Residue replacements in a nanobody against a DUF4258 domain-containing protein

The surface covered by this binder is a strand of the target together with the loops at either end of it, where greasy side chains sit beside charged and polar ones. The target is a DUF4258 domain-containing protein from a Bacteroidota bacterium, and the binder is a nanobody. Structures and binding effects alike are computed estimates, and only experiments could confirm them. Residues are numbered sequentially along each chain shown, not by an antibody scheme.

Target sequence: MDFVYSKHALIQIELRNLPVSAVEDVLRNPDRIINDVADVLVYQKVVIEAGKSYLYRVFVNASKTPGMVITAYRTSKTDKYENKI

Starting nanobody sequence: DVQLVESGGGLVHPGGSLRLSCAASGRTSGTKFMGWFRQAPGKDREFVAAIVLRVGSTYYADSVQGRFTISRDNDKNSVYLQMNSLKPEDTAVYYCAATNSNYASRRAGDWDYWGRGTQVTVSS

Predicted complex (target, then binder):
């Protein structure tokens, strides 16, 4: 499935040092897709980087096709999300 | 409760196509995701595809990406699985699944409602 990136998302990915390949892997092979507010979906995946677990959360505006990535981040606090992966 | 009824399974040769249907009935207004899982003999039930009913976004297992297409018809409370370029390893019972949860996952245990399944056999 194809995605486009907003300017804000590209800035956040760069500022947060997120590997683009990891964001693309989350979009292609998520562990979970969550309904957020309105037409926003959150694509989530636990990714192992240098022996550490991170939860990637990629926010997609799905009101149009292709969906638009609006922001992304990763967190080492994977247990805060009660939905097991 | 939601009832799910699958149809469209059968026997096809490798390279063939089938279209599965799943009709949902009952208390469907709270259902947010529908999807397909499959189970081959002696194996665990595995994720195939899911669709977000509100917006139509889809995602697939790697093993079926590019060959299978999930779609929906919300007016008929139905989802479909178009299966192209079928391979012997696609042989399984295919189950429709649905959830009222605010998320969908690849784990069968996270889904609330299940059909009884439809057999797909890909053989020479």
């Amino acid at each position: 499935m194809d995605f486009v990136y907003s300017k804000h998302a590209l800035i956040q990915i760069e500022l947060r040092n997120l590997p683009v390949s990891a964001v693309e892997d989350v979009l292609r092979n998520p562990d979970r897709i969550i309904n957020d507010v309105a037409d926003v979906l959150v694509y989530q995946k636990v990714v192992i980087e240098a022996g550490k677990s991170y939860l990637y959360r990629v926010f997609v505006n799905a009101s149009k096709t292709p969906g638009m990535v609006i922001t992304a981040y990763r967190t080492s606090k994977t247990d805060k999300y009660e939905n097991k992966i | 409760d939601v009832q799910l009824v699958e149809s469209g399974g059968g026997l096809v040769h490798p390279g063939g196509s089938l279209r599965l249907s799943c009709a949902a009935s009952g208390r469907t207004s709270g259902t947010k995701f529908m999807g397909w899982f499959r189970q081959a003999p002696g194996k665990d039930r595995e994720f195939v595809a899911a669709i977000v009913l509100r917006v139509g976004s889809t995602y697939y297992a790697d093993s079926v990406q590019g060959r299978f297409t999930i779609s929906r018809d919300n007016d008929k409370n139905s989802v479909y699985l178009q299966m192209n370029s079928l391979k012997p390893e696609d042989t399984a019972v295919y189950y429709c699944a649905a959830t009222n949860s605010n998320y969908a996952s690849r784990r069968a245990g996270d889904w609330d409602y299940w059909g009884r399944g439809t057999q797909v056999t890909v053989s020479s």

In the model of the starting design, CDR3 runs along target strand residues R32, I33 and I34. The backbones of binder N102 and A104 hydrogen-bond with those of target N35 and I33, while binder Y103 lies against R32 and I34. CDR2 covers the neighboring surface: binder V52 and V55 meet L41, R54 forms a salt bridge with D39, and Y59 rests on P30 and I33. From CDR1, F33 reaches N35. Each design below is compared with the template, the best design so far, which at first is the starting nanobody.

The first design carries A104→V in CDR3. In the template, A104 pairs with target I33 through a backbone-to-backbone hydrogen bond, and its small side chain adds little. The replacement is predicted to destabilize the complex, so the template stays as it was. V104 keeps the backbone hydrogen bond and also gains side-chain contact with I33. The contacts therefore do not explain the loss, though the extra bulk may fit poorly so close to the strand.

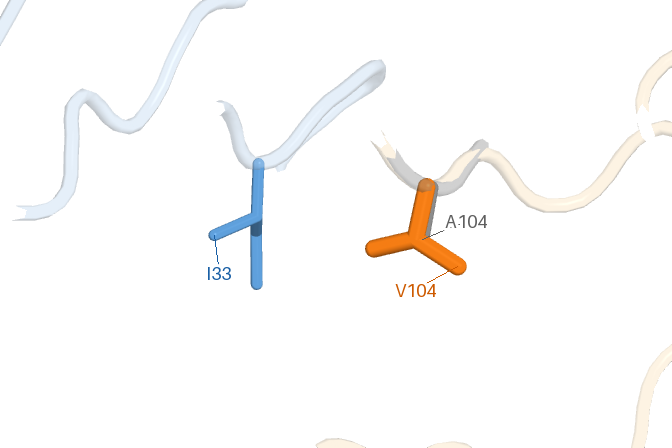
Close-up of A104→V with target residue I33; the old side chain is gray, the new one orange and the target blue. Throughout, dashed lines are the polar contacts of just the one model drawn; only those that persist from model to model count as bonds in the text.

The next design has R54→I in CDR2, where the arginine forms a salt bridge with target D39. This replacement strongly underperforms the template in silico and is not kept. I54 only grazes N35 and A38, and the salt bridge is gone. A likely reason is that a greasy side chain suits this polar, acidic corner poorly.

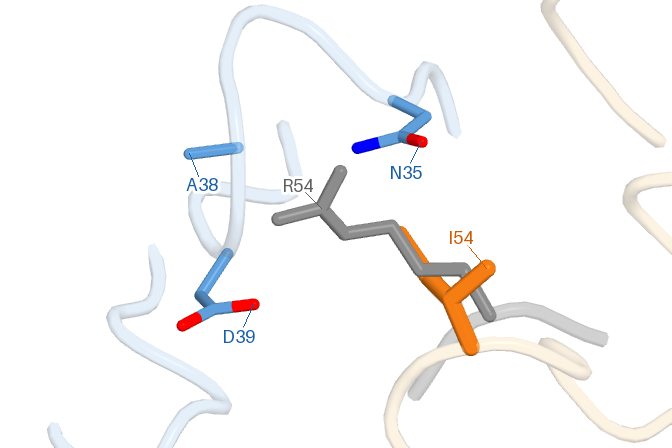
Close-up of R54→I with target residues N35, A38 and D39.

In CDR1, F33→S replaces an aromatic ring that lies against target N35. Computed binding goes down, and F33 remains in the template. S33 makes no steady contact with the target. Elsewhere the binder gains a hydrogen bond from the backbone of N102 to N35, contact between R106 and D31, and a salt bridge between D110 and target R32. These gains apparently do not make up for the lost bulk of the ring.

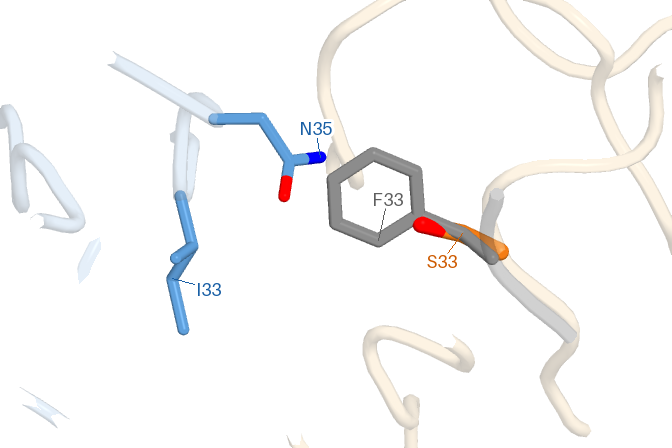
Close-up of F33→S with target residues I33 and N35.

N102→G changes a CDR3 residue that holds target N35 in two ways: its backbone pairs with the N35 backbone, and its side chain both touches N35 and hydrogen-bonds to that backbone. Predicted affinity decreases, so the asparagine stays. G102 retains only the backbone-to-backbone hydrogen bond. Glycine has no side chain to fill the space and is more flexible, which may account for the drop.

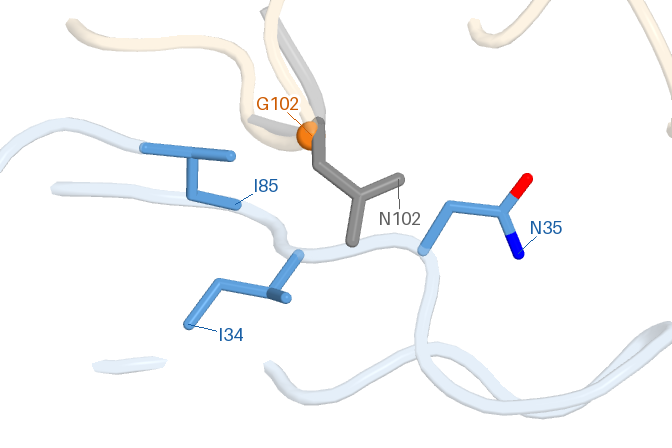
Close-up of N102→G with target residues I34, N35 and I85.

S105→W places the largest natural side chain at a CDR3 position where serine makes only slight contact with target D31 and R32. The design is predicted to destabilize the complex by a wide margin, and the template is unchanged. W105 does gain contacts, lying against D31 and R32 and hydrogen-bonding to the backbone of D31, and R54 now touches A38. In exchange, the N102 side chain lets go of N35 and R106 leaves N29. The tryptophan is probably too bulky here to leave its neighbors undisturbed.

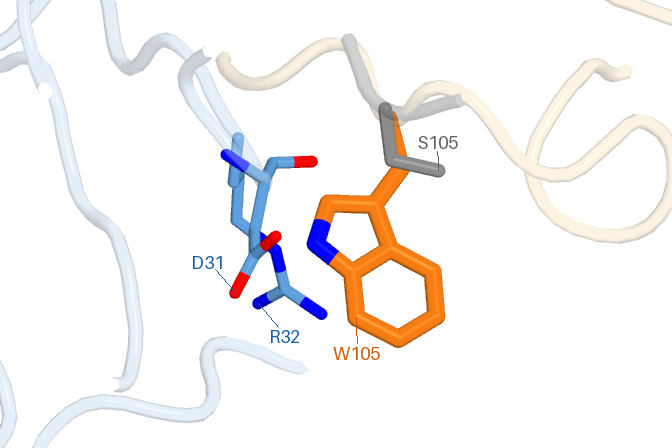
Close-up of S105→W with target residues D31 and R32.

N102→V returns to the residue that meets target N35 through both backbone and side chain, this time with a branched, greasy replacement. In silico it performs about as well as the template, and it is not carried forward. V102 keeps the backbone pairing with N35 and rests against D36. V52 now touches N35 and R54 touches A38, while F33 loses N35. The side-chain hydrogen bond of N102 thus seems dispensable, perhaps because valine still fills some of the space.

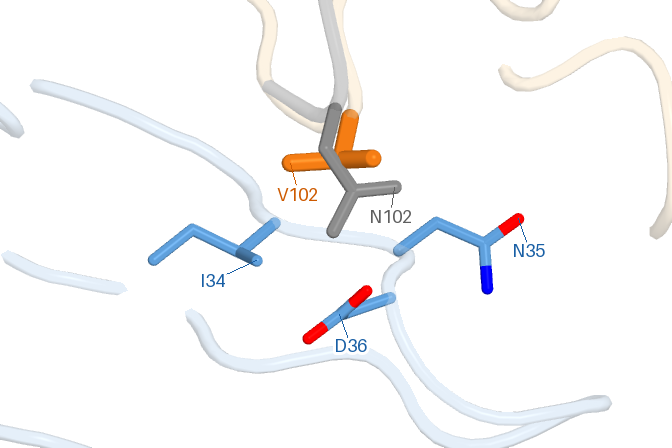
Close-up of N102→V with target residues I34, N35 and D36.

S57→F concerns a CDR2 serine that only brushes target L41, Y43 and A62. Here the design outperforms the template in silico, and F57 is carried forward. The new ring spreads over M1, F3, L41, A62 and G67. R54 adds contact with D39, while V55 gives up its own. The natural inference is that a large aromatic side chain covers greasy surface that serine is too small and too polar to use.

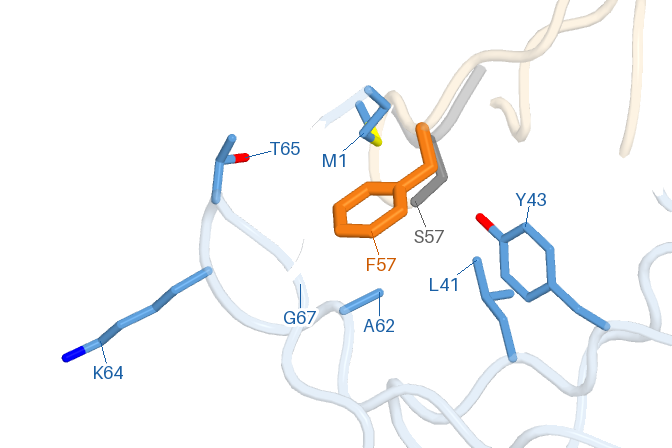
Close-up of S57→F with target residues M1, L41, Y43, A62, K64, T65 and G67.

With F57 in place, Y103→W exchanges one aromatic residue for a larger one in CDR3, where tyrosine lies against target R32 and I34. Computed binding goes up again, and W103 joins the template. The tryptophan touches the same two residues. Around it, R54 shifts its packing from D39 to A38, V55 gains D39 and L41, and F33 loses N35. The broader ring may simply cover R32 and I34 better, though the shifts in CDR2 could also contribute.

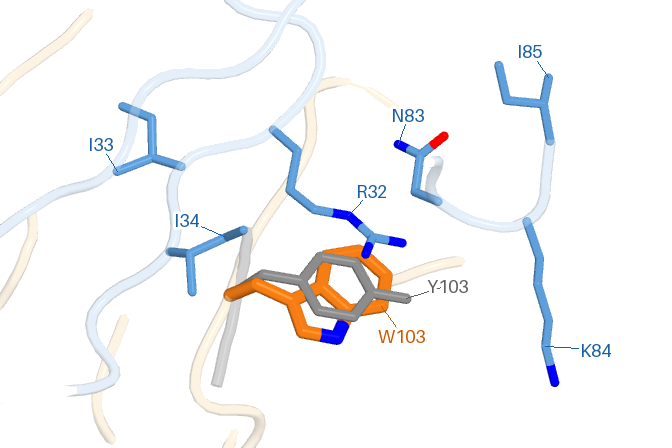
Close-up of Y103→W with target residues R32, I33, I34, N83, K84 and I85.

S101→K lies at the start of the CDR3 stretch that faces the target, but the serine has no steady contact there. Predicted affinity is essentially unchanged, and the serine is retained. K101 finds no steady partner either. The added positive charge probably extends into solvent, where it matters little.

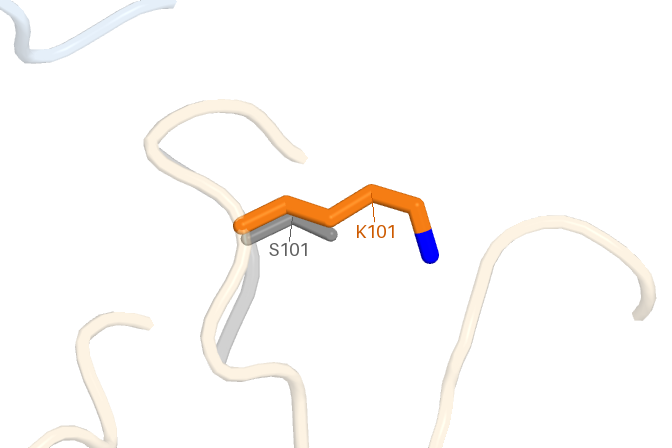
Close-up of S101→K, where no target residue is close enough to be drawn.

Y59→L affects a CDR2 residue that rests on target P30 and I33. The replacement is predicted to stabilize the complex, and L59 becomes part of the template alongside F57 and W103. Leucine touches the same two residues, so the contact list does not show where the gain comes from. One possibility is that a compact, wholly greasy side chain suits proline and isoleucine better than a ring with a polar hydroxyl.

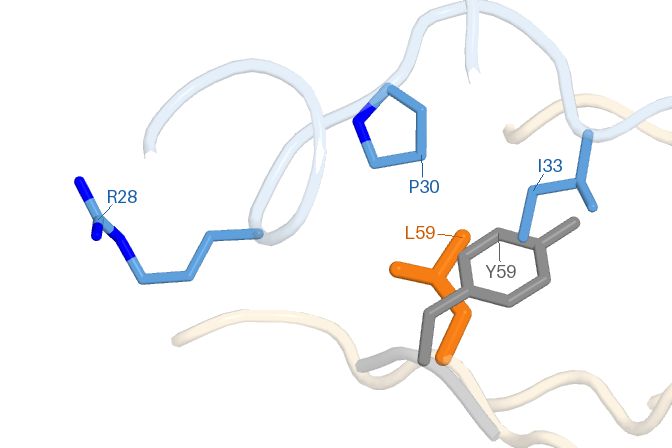
Close-up of Y59→L with target residues R28, P30 and I33.

F33→Y adds a single hydroxyl to the CDR1 ring, which in the current template lies against target I33. This small change strongly underperforms in silico, and the phenylalanine stays. Y33 does form hydrogen bonds to the backbones of I33 and N35. However, V52 loses N35, and R54 loses both its packing on A38 and its hydrogen bond to the A38 backbone. Bringing a polar group into this greasy contact may cost more than the new hydrogen bonds repay.

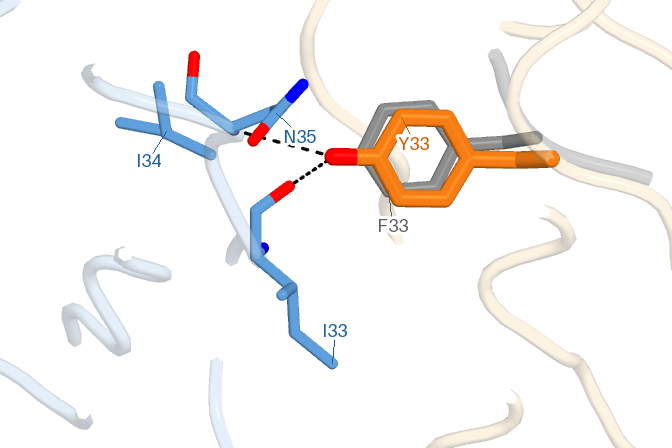
Close-up of F33→Y with target residues I33, I34 and N35.

R54→S removes the CDR2 arginine, which now has a salt bridge with target D39, packing on A38 and a hydrogen bond to the A38 backbone. Even so, computed binding hardly moves, and the arginine is kept. S54 just reaches N35, and V52 loses its contact there, while binder K32 gains a hydrogen bond to the N35 backbone. The salt bridge may bring little net benefit, since charged groups must give up water to form it, and a small polar residue sits comfortably here.

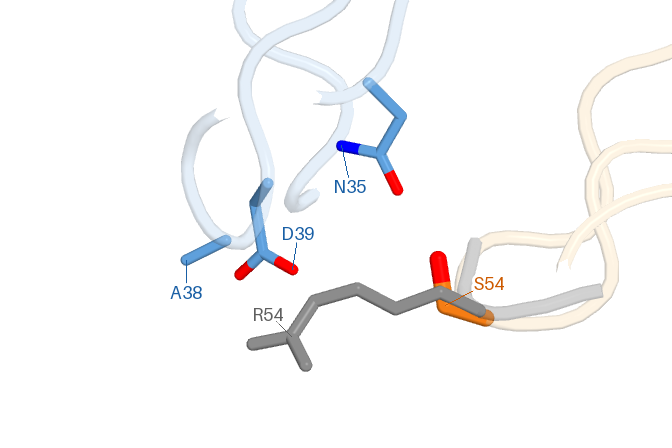
Close-up of R54→S with target residues N35, A38 and D39.

V55→I lengthens a CDR2 side chain that touches target D39, L41 and A62. The design is predicted to destabilize the complex, so V55 remains. I55 still rests on L41 and A62 but no longer on D39, and V52 moves off N35. The likely explanation is that there is little spare room around V55 for a longer side chain.

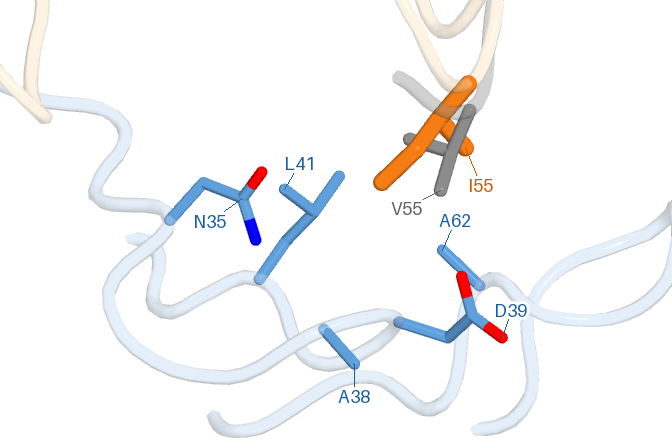
Close-up of V55→I with target residues N35, A38, D39, L41 and A62.

W103→R replaces the CDR3 tryptophan, which covers target R32 and I34, with a flexible, positively charged residue. Predicted affinity decreases sharply, and W103 is retained. R103 touches the same two residues but brings its positive charge near that of R32, and binder R107 also ends up close to R32. F33 regains N35, while V52 loses N35 and N102 loses a hydrogen bond to D36. Repulsion between like charges, together with the loss of the aromatic ring, plausibly accounts for the fall.

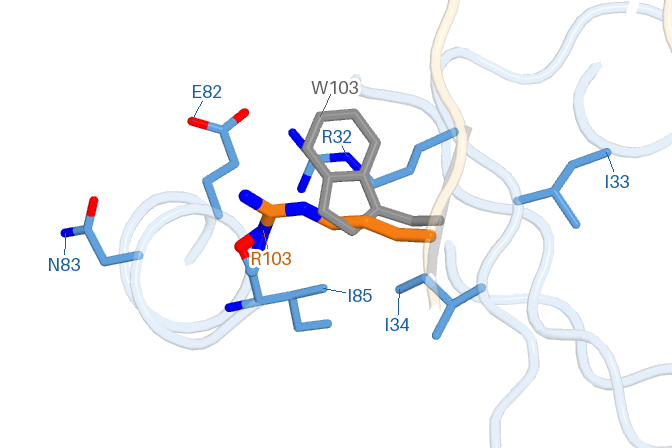
Close-up of W103→R with target residues R32, I33, I34, E82, N83 and I85.

L59→A trims the CDR2 leucine that rests on target P30 and I33. It underperforms the template in silico and is not adopted. A59 still meets P30 but no longer reaches I33. The shorter side chain probably leaves greasy surface uncovered.

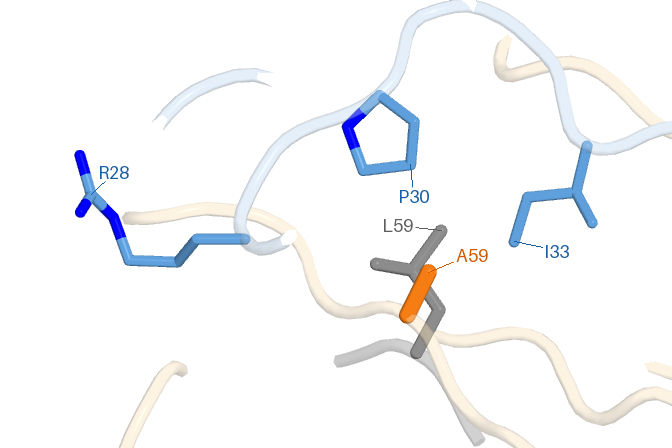
Close-up of L59→A with target residues R28, P30 and I33.

F33→A cuts back the CDR1 ring that lies against target I33. The complex is predicted to be greatly destabilized, and the template does not change. A33 has no steady contact. V52 turns to I33 and gives up L41, F57 loses F3, and R107 comes close to the like-charged R32, although the backbones of R106 and D31 now hydrogen-bond. Losing the ring's bulk is the simplest explanation, and the neighboring contacts appear to shift with it.

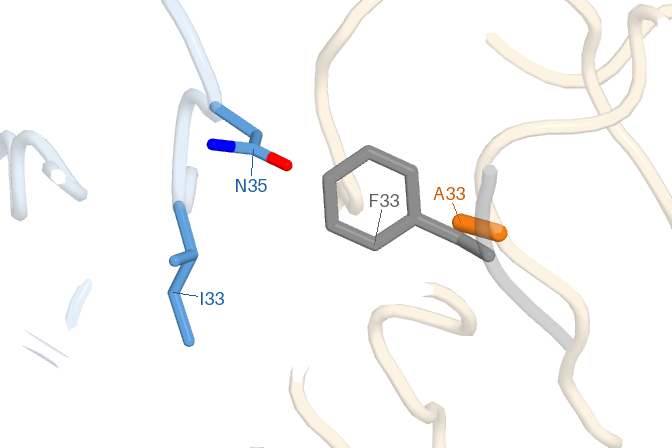
Close-up of F33→A with target residues I33 and N35.

R54→W puts a large aromatic side chain in place of the CDR2 arginine that pairs with target D39 and touches A38. Computed binding goes down, and R54 stays. W54 makes a hydrogen bond to D39, but V52 loses N35 and V55 loses both D39 and L41. A bulky, mostly greasy ring seems a poor match for this polar corner.

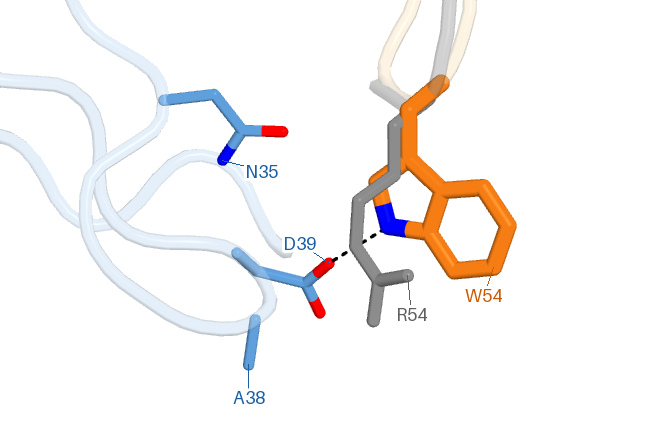
Close-up of R54→W with target residues N35, A38 and D39.

R106→I alters a CDR3 arginine that lies against target N29 and whose side chain hydrogen-bonds to the backbone of P30. The replacement is predicted to destabilize the complex, leaving the template as it is. I106 gains a backbone-to-backbone hydrogen bond with D31, and S105 touches R32, but both arginine contacts disappear and V52 leaves N35. Isoleucine cannot form side-chain hydrogen bonds, which probably matters next to this polar loop.

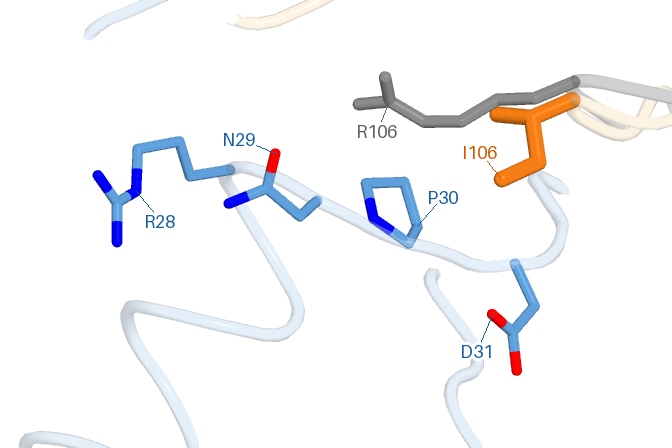
Close-up of R106→I with target residues R28, N29, P30 and D31.

R54→K keeps the positive charge in CDR2 while changing the shape of the side chain that meets target A38 and D39. In silico the design is level with the template and is not carried forward. K54 retains the salt bridge with D39 but not the contacts with A38, and V52 loses N35. Keeping the charge and polar character may be enough to preserve the computed result.

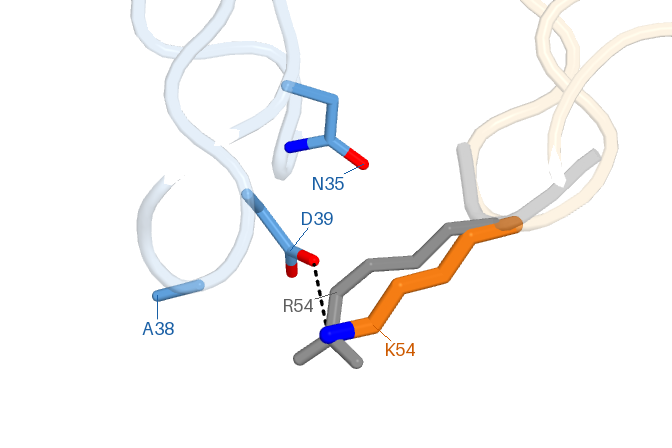
Close-up of R54→K with target residues N35, A38 and D39.

The best design overall is therefore the starting nanobody with S57→F + Y103→W + Y59→L, and its predicted affinity is far higher than that of the start.

Final nanobody sequence: DVQLVESGGGLVHPGGSLRLSCAASGRTSGTKFMGWFRQAPGKDREFVAAIVLRVGFTLYADSVQGRFTISRDNDKNSVYLQMNSLKPEDTAVYYCAATNSNWASRRAGDWDYWGRGTQVTVSS

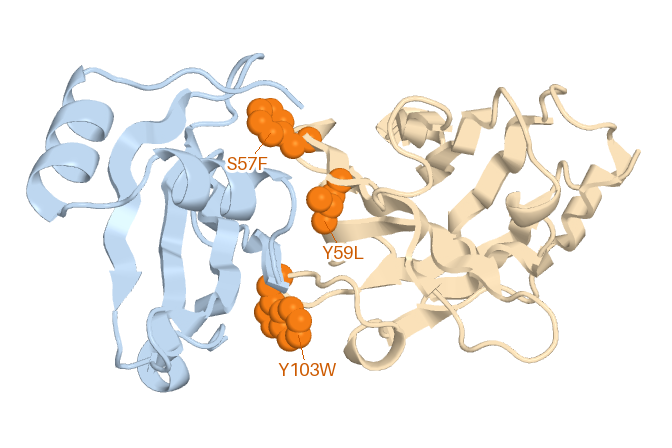
The whole final complex, with the target pale blue, the binder pale orange and the side chains that differ from the start shown as orange spheres.

Taken together, the predictions favor a binder that lines its CDR3 backbone up with the target strand and covers the greasy patches on either side. At position 57, a large aromatic residue suits the surface formed by M1, F3, L41, A62 and G67. At 59, a mid-sized greasy side chain such as leucine suits P30 and I33, where alanine is too short. Position 103 favors a broad aromatic ring over R32 and I34, and a positive charge there is best avoided. Position 33 calls for phenylalanine itself: serine and alanine lose its bulk, and even tyrosine's added hydroxyl is heavily penalized.

Elsewhere, restraint is favored. Valine at 55 and alanine at 104 do better than the larger residues tried, and tryptophan at 105 is strongly disfavored. Position 102 tolerates asparagine or valine but not glycine, and arginine at 106 does better than isoleucine beside N29 and P30. At 54, near D39, arginine, lysine and serine come out about equal while isoleucine and tryptophan do worse, so polar character appears to matter more than the salt bridge itself. Position 101 makes no steady contact and offers little to gain, at least from lysine.